A Minibinder for a Gammaproteobacterial DUF523 Protein

The target was a DUF523 domain-containing protein from Gammaproteobacteria, with the sequence: MKKENYQLLISACLFGERVRYDAKLNKLEHTLLQQWINEDIVLPVCPEVIGGLPTPRAPAEIMTNGTIQTVQQEDVSEAFHRGAQKTLAIALKHGIKIAILTERSPSCGSSNIYNGEFSNTLIEGQGITTQLLRNNGILVFNQFQLEEVQKHLSFSQKLP

The starting minibinder had the sequence: SIFEKLRDAVRRRNYAAAFNYYLLLINGDDDGRFEGMSLDEFLRNFSPEDARKMRRYFRRFVHR

Predicted complex (target, then binder):
């Protein structure tokens, strides 16, 4: 018997759910996202929640030494890596090859992350979950690239 | 346990967090205790009111 036909792993916060560190709503409104939900292909995940971090929680950034620390200098690296590993395991078990993750997050940032100084300064970089998924052959896009994602889905379905 | 984290999320009415714990459980966490369960089977562990509210959120993404 074939399992659920999930094709997209999407960060749960993009659906306006209270999973962000600050417990605020950050809903993404986009017709493609609604379409994909209606097509029964979306699996929402929050890697930080899966890794055991509470909501709300202190903001965290990736340090230059590679650890992940809160603004109070608590080391949360283990929880972030655990969340990334569990997110990857879920994606692999369901055969998911495409993820849409929230930009700028220390877990999910696809192109930009904060610089580790809690100064609201962005640098080029990838979040921990993004790095792990990409290293395992999963394409990772952010919330500004939904049309590009649709292009990949249509091309994949047309190949015999 | 992951199941206790899920119960706590339901008590706080955080169904998105609960769904994330549900994903872990059906994929083998807590020693596979809930692995492979249908949503209906899983929801029998909850009061009818909690199950209704969980199903309302979970059905957006779980279809069997």
């Amino acid at each position: 018997m074939k399992k659920e036909n999930y094709q997209l792993l999407i960060s749960a916060c993009l659906f306006g759910e209270r999973v962000r560190y600050d417990a605020k709503l950050n809903k993404l409104e986009h017709t493609l996202l609604q379409q994909w939900i209606n097509e029964d292909i979306v699996l929402p995940v929050c890697p930080e929640v899966i890794g055991g971090l509470p909501t709300p929680r202190a903001p965290a950034e990736i340090m230059t030494n590679g650890t992940i620390q809160t603004v109070q200098q608590e080391d949360v690296s283990e929880a972030f890596h655990r969340g990334a590993q569990k997110t990857l395991a879920i994606a692999l078990k369901h055969g998911i090859k495409i993820a849409i993750l929230t930009e700028r997050s220390p877990s999910c940032g696809s192109s930009n992350i904060y610089n580790g100084e809690f100064s609201n300064t962005l640098i080029e970089g990838q979040g921990i979950t993004t790095q792990l998924l990409r290293n395992n052959g999963i394409l990772v896009f952010n919330q500004f690239q939904l049309e590009e994602v649709q292009k990949h889905l249509s091309f994949s379905q047309k190949l015999p | 346990s992951i199941f206790e984290k899920l119960r706590d999320a339901v008590r706080r009415r955080n169904y998105a967090a609960a769904f994330n714990y549900y994903l872990l459980l059906i994929n083998g966490d807590d020693d596979g205790r809930f692995e492979g369960m249908s949503l209906d089977e899983f929801l029998r562990n909850f009061s009818p009111e909690d199950a209704r509210k969980m199903r309302r959120y979970f059905r957006r993404f779980v279809h069997r």

Every structure and every effect on binding described here was predicted by computation rather than measured.

The first mutant, A16→Y/I26→Q, came out behind the starting design in the prediction. Both positions lay in the binder's second helix. A16 had rested against target E17, and tyrosine kept that contact while packing on target A12 and hydrogen-bonding to its backbone. I26 had only grazed target K93, whereas Q26 formed a backbone hydrogen bond with it. These added contacts did not explain the loss, and the starting design remained the baseline.

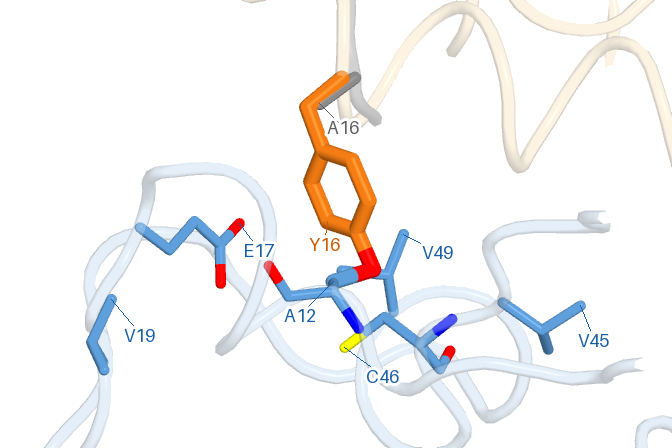
A16→Y near target A12, E17 and C46, with the old side chain in gray, the new one in orange and target residues in blue. Here and below, any dashes link polar atoms that lie close in one sampled model; the text goes by what most predictions agree on, which may be fewer bonds.

A16→F was expected to reduce affinity. Phenylalanine packed against target A12, C46 and V49 in place of E17, while binder F19 lost its contact with target L43. Since both aromatic substitutions appeared in losing mutants, a large ring here may have disturbed the seating of the helix.

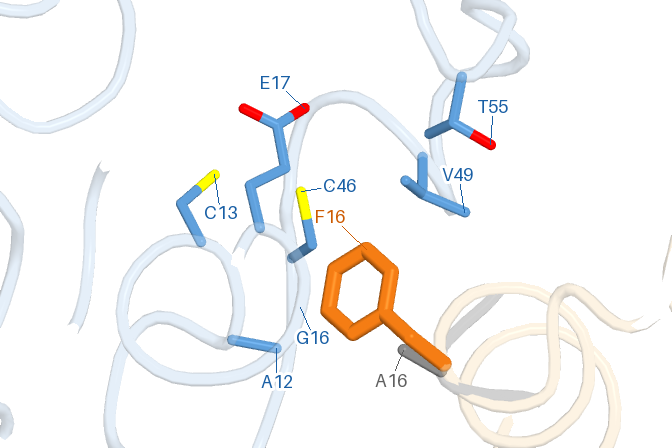
A16→F among target A12, E17, C46 and V49.

L24→R was expected to hurt greatly. The leucine, also in the second helix, had lain against target I50 and K86, and with arginine no reliable bound arrangement emerged. A positive charge was probably unwelcome between a hydrophobic side chain and a lysine.

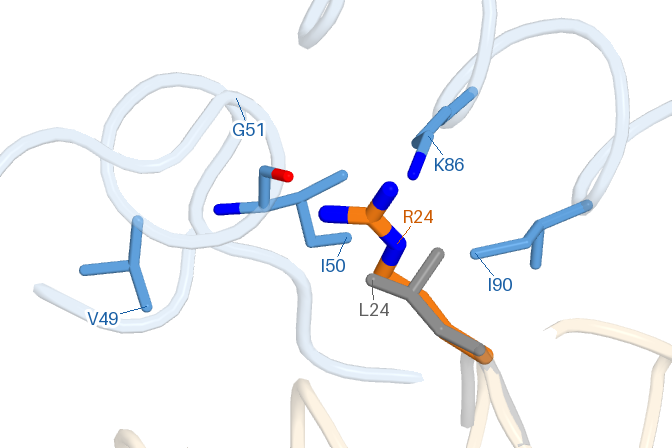
L24→R near target I50, K86 and I90, with the mutant laid onto the earlier design's pose.

The mutant K5→R/E35→K fell far behind in the prediction. K5, in the binder's first helix, had just brushed target G52, and E35, in a loop, had formed a salt bridge with target K93. The mutant could not be placed on the target with confidence. Repulsion between K35 and K93 was plausible, but the two mutations could not be judged separately.

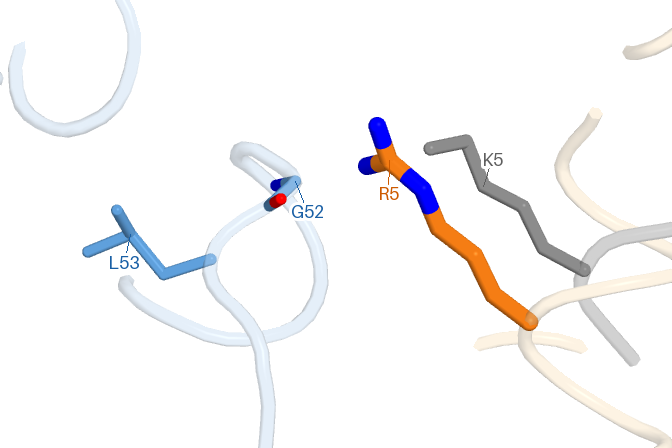
K5→R beside target G52 and L53.

A17→D was expected to enhance affinity. In the second helix, alanine had scarcely reached target V49. Aspartate packed against that valine and formed a hydrogen bond with target T55. Its short side chain apparently suited a spot where a nonpolar surface adjoined a polar partner. This mutant became the baseline.

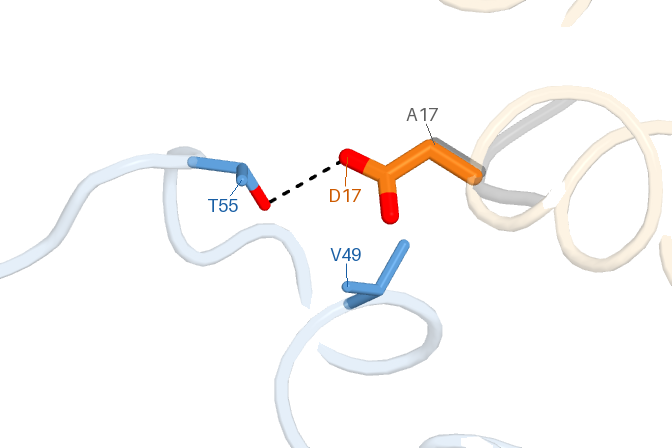
A17→D with target V49 and T55.

With F61→V/V62→R, the design came out far behind in the prediction. F61, in the binder's fourth helix, had packed on target I37, V42 and P44 and made a backbone hydrogen bond to Y6. Valine instead met target F15. The following loop residue went from a faint contact with target E4 and Y6 to one with I37. The binder shifted, and its H63 and R64 lost their backbone hydrogen bonds to target E4. Removing the ring may have unseated the whole tail, although the arginine could have contributed.

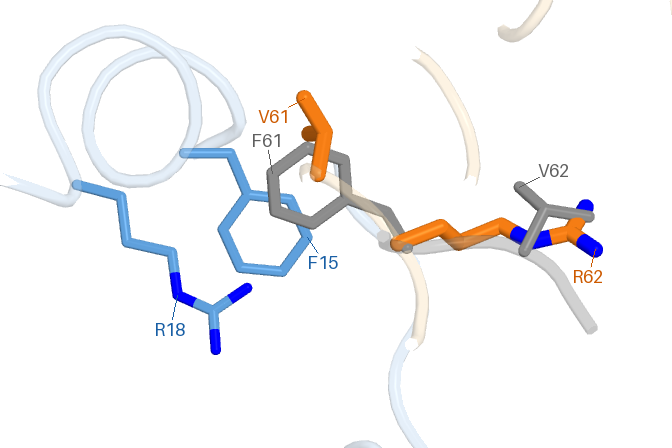
F61→V/V62→R near target F15 and R18, with the old binder laid onto the new pose.

L24→E/E35→K was expected to hurt binding. Glutamate at 24 still touched target I50 and turned the packing contact with K86 into a salt bridge. K35, however, found no lasting partner after losing the bridge to target K93. The new ion pair evidently did not make up for the combined loss of the leucine and the old pair.

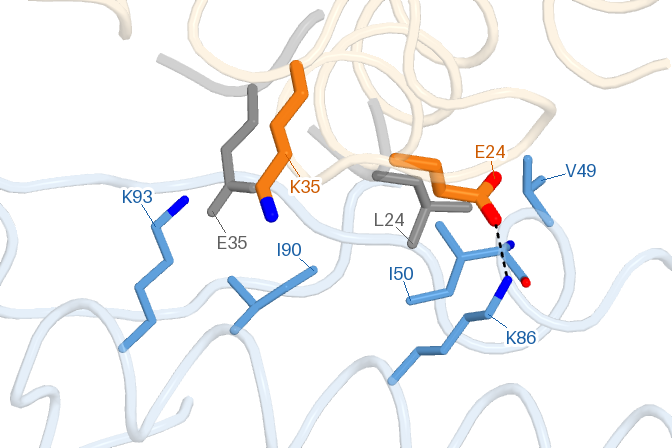
L24→E/E35→K near target I50, K86 and K93.

A large reduction in affinity was expected from L24→Q/R60→K. Glutamine retained leucine's contact with target I50 and hydrogen-bonded to K86 instead of packing on it. In the fourth helix, R60 had lightly touched target F15 and I37, and lysine grazed only I37. Binder E35 also lost its salt bridge to target K93. A polar amide may have been a poor substitute for leucine's hydrocarbon surface.

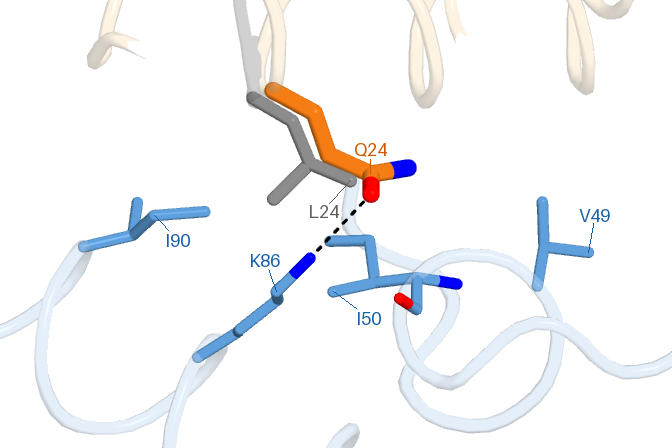
L24→Q beside target I50, K86 and I90.

The prediction put L23→F/L24→V far behind the baseline. L23, in the second helix, had packed on target L43, and phenylalanine extended this contact to Y6, I90 and H94. The shorter valine kept target I50 but no longer reached K86, and binder N20 stopped packing on target C46. Redistributing bulk between these neighbors may have spoiled the fit of the helix, despite the ring's wider reach.

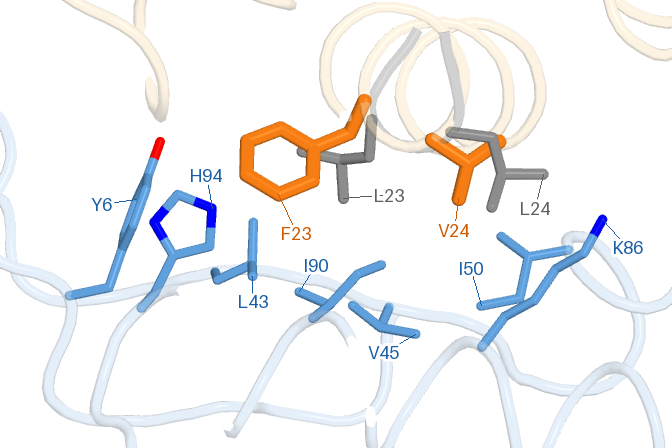
L23→F/L24→V among target Y6, L43, I50, I90 and H94.

L24→F/E35→L was expected to hurt severely. It replaced both the leucine against target I50 and K86 and the glutamate paired with target K93, and no dependable model of the complex resulted. Both new residues were hydrophobic, so added hydrophobicity did not suffice, though either mutation could have caused the loss.

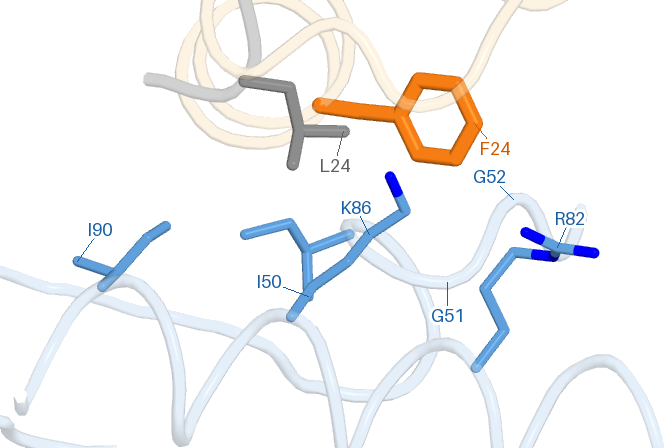
L24→F near target I50, K86 and I90.

K5→I/D17→G trailed the baseline by a wide margin in the prediction. Isoleucine lost lysine's marginal contact with target G52. Glycine gave up aspartate's hydrogen bond to target T55 and hardly touched V49. This was consistent with the earlier benefit of aspartate, and glycine's flexibility may also have weakened the helix.

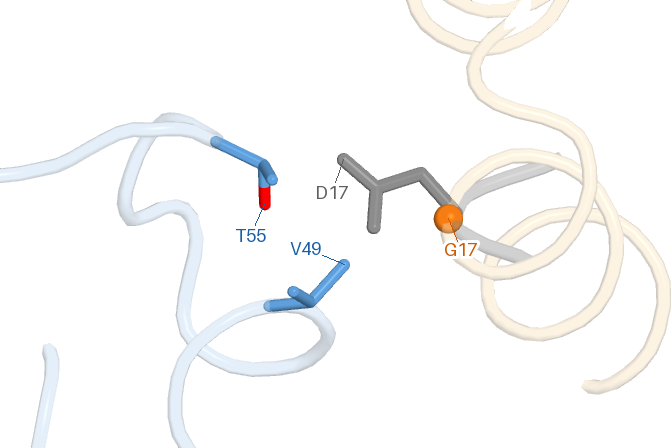
D17→G beside target V49 and T55.

For K5→R/L24→Y, the expectation was a large reduction in affinity. Arginine lay more closely against target G52 than lysine had, and tyrosine added target I90 to leucine's partners, I50 and K86. The binder moved, bringing its D17, L23 and N27 against target T55, P44 and I90, respectively. Meanwhile binder F19 came away from target L43 and P44, and binder N20 from target I50. The new contacts seemed to have come at the expense of more valuable ones.

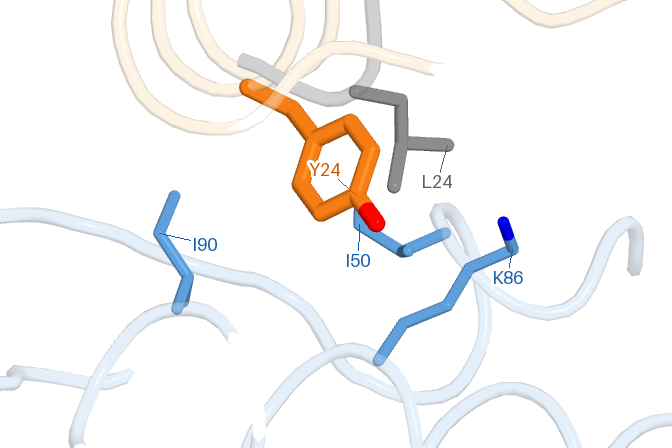
L24→Y with target I50, K86 and I90.

N20→Q/Y21→H came out ahead in the prediction. In the middle of the second helix, N20 had packed on target V45, C46 and I50 and hydrogen-bonded to the backbone of C46. Glutamine, longer by a methylene group, bonded to the backbone of both P44 and C46 and exchanged the I50 contact for V49. Histidine only skimmed target V49, on which tyrosine had packed. The amide's longer reach was a likely source of the gain, although it was not tested alone. Both mutations joined D17 in the baseline.

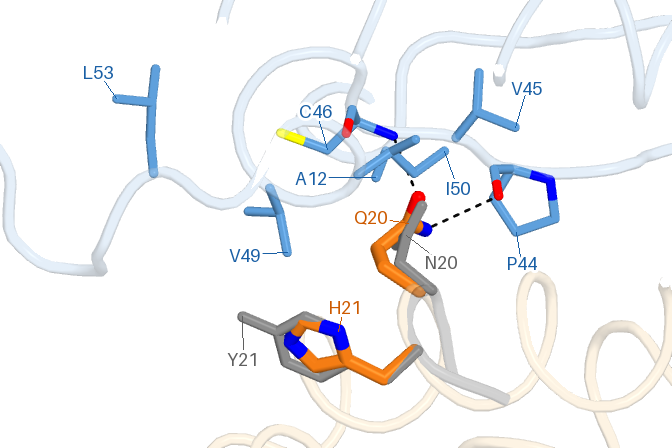
N20→Q/Y21→H near target P44, V45, C46, V49 and I50.

R12→K/R64→K left predicted affinity essentially unchanged. In the first helix, R12 had a faint contact with target T55 that lysine did not maintain. At the binder's C-terminus, the salt bridge from R64 to target E4 dwindled to a glancing contact. These peripheral side-chain interactions appeared to matter little, and the baseline was kept.

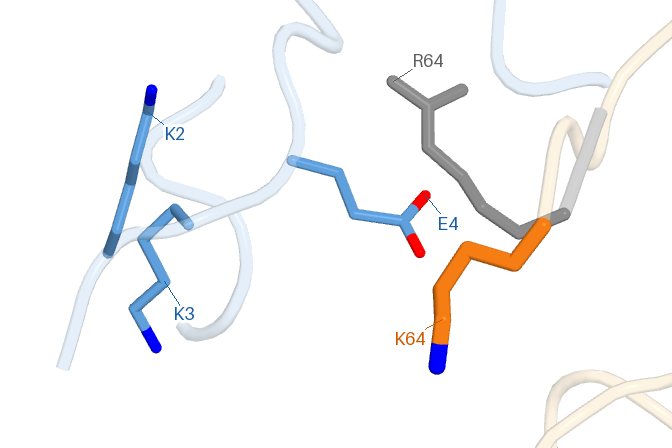
R64→K beside target K2, K3 and E4.

I26→K/N27→L was expected to help. Toward the end of the second helix, K26 made a backbone hydrogen bond with target K93, which isoleucine had only brushed. N27 had packed on K93 and hydrogen-bonded to target H94, whereas leucine settled against target A89, I90 and K93. Covering this nonpolar patch, including the hydrocarbon stem of the lysine, probably helped, though K26 may have shared the credit. The gain came despite loss of the salt bridge between binder E35 and target K93. Both mutations were carried into the baseline.

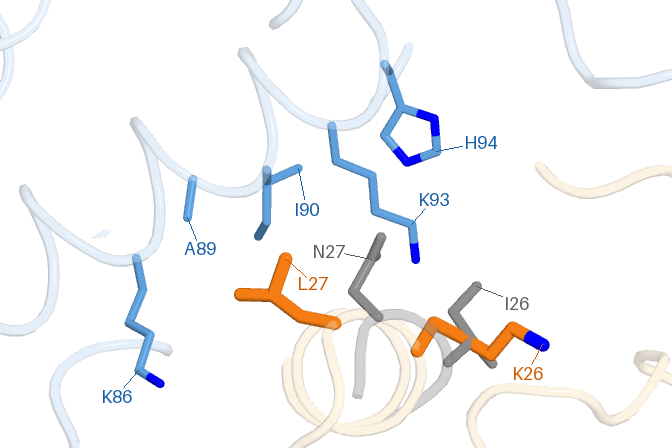
I26→K/N27→L against target A89, I90, K93 and H94.

Q20→N/L27→Y landed far behind in the prediction. Asparagine resumed its earlier contacts and gave up the hydrogen bond to the backbone of target P44. Tyrosine packed on target K93 and H94, with a backbone hydrogen bond to K93, but abandoned A89 and I90. Binder L23 also lost target I90, and binder K26 lost its bond to K93. The result supported glutamine and leucine at these positions without separating their contributions.

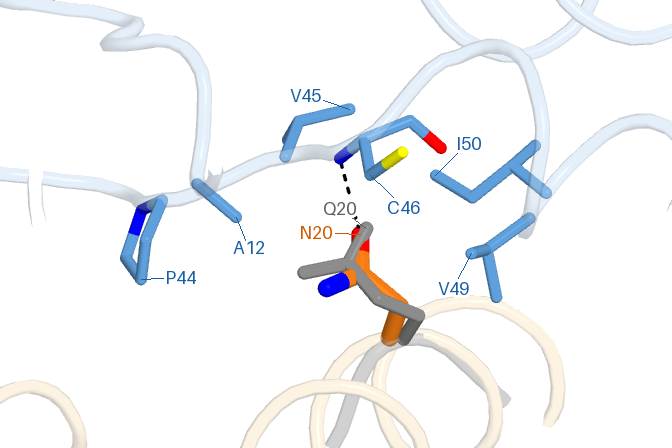
Q20→N near target P44, V45, C46 and V49.

F19→E/D29→R was expected to reduce affinity sharply. F19, in the second helix, had covered target L43 and P44, and D29, in the loop beyond, had formed a salt bridge with target K86. No convincing binding arrangement remained. Placing a carboxylate on a nonpolar patch and an arginine opposite a lysine could each have been responsible.

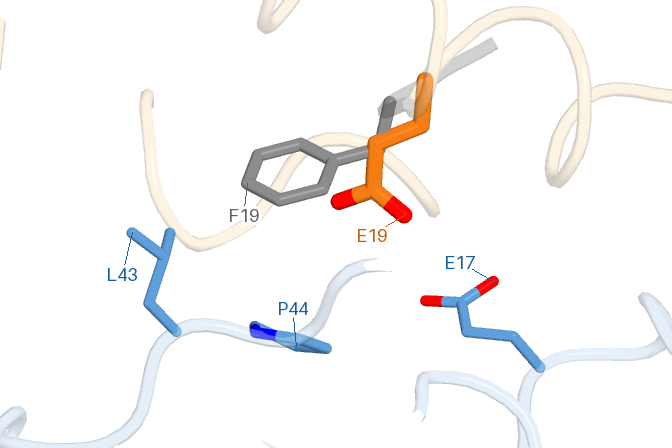
F19→E near target E17, L43 and P44.

The best design overall carried A17→D/N20→Q/Y21→H/I26→K/N27→L. It came out far ahead of the starting design in the prediction, with a confidently modelled interface. Its sequence was: SIFEKLRDAVRRRNYADAFQHYLLLKLGDDDGRFEGMSLDEFLRNFSPEDARKMRRYFRRFVHR

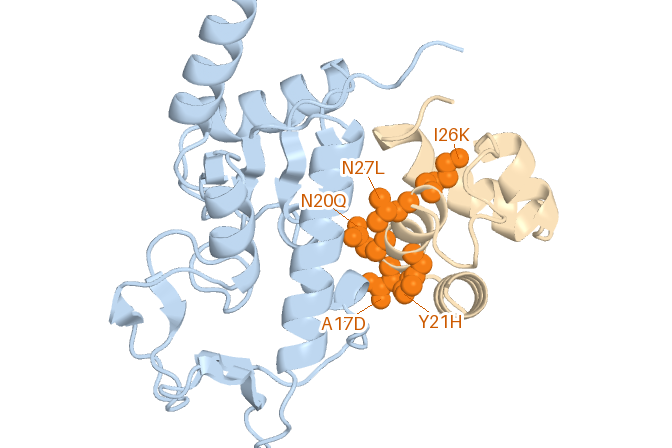
The whole final complex, with the target in pale blue, the binder in pale orange and side chains that differ from the start as orange spheres.

The predictions favored a second helix that presented well-fitted hydrophobic side chains: F19 on target L43 and P44, L23 on I90, L24 on I50 and K86, and L27 on A89, I90 and K93. Every mutant that replaced L24 fell behind, although only arginine was tested alone. Polar residues were favored where they reached a definite partner, as binder D17 did with target T55 and binder Q20 with the backbone of target P44 and C46. Binder K26 added a backbone hydrogen bond with target K93, and the acidic D29 paired with target K86. At the binder's tail, the aromatic F61 lay on target V42 and P44, while H63 and R64 held target E4 through backbone hydrogen bonds and H63 also engaged D40.

The predictions weighed against positive charge facing target K86, and against aromatic rings at binder positions 16 and 24. Mutants with glycine at 17, glutamate at 19, phenylalanine at 23, tyrosine at 27, lysine at 35 or valine at 61 also fared poorly, though each carried a second mutation. Additional contacts were no guarantee of a predicted gain, and the favored side chains were those that reached nearby partners while leaving the central helix in place.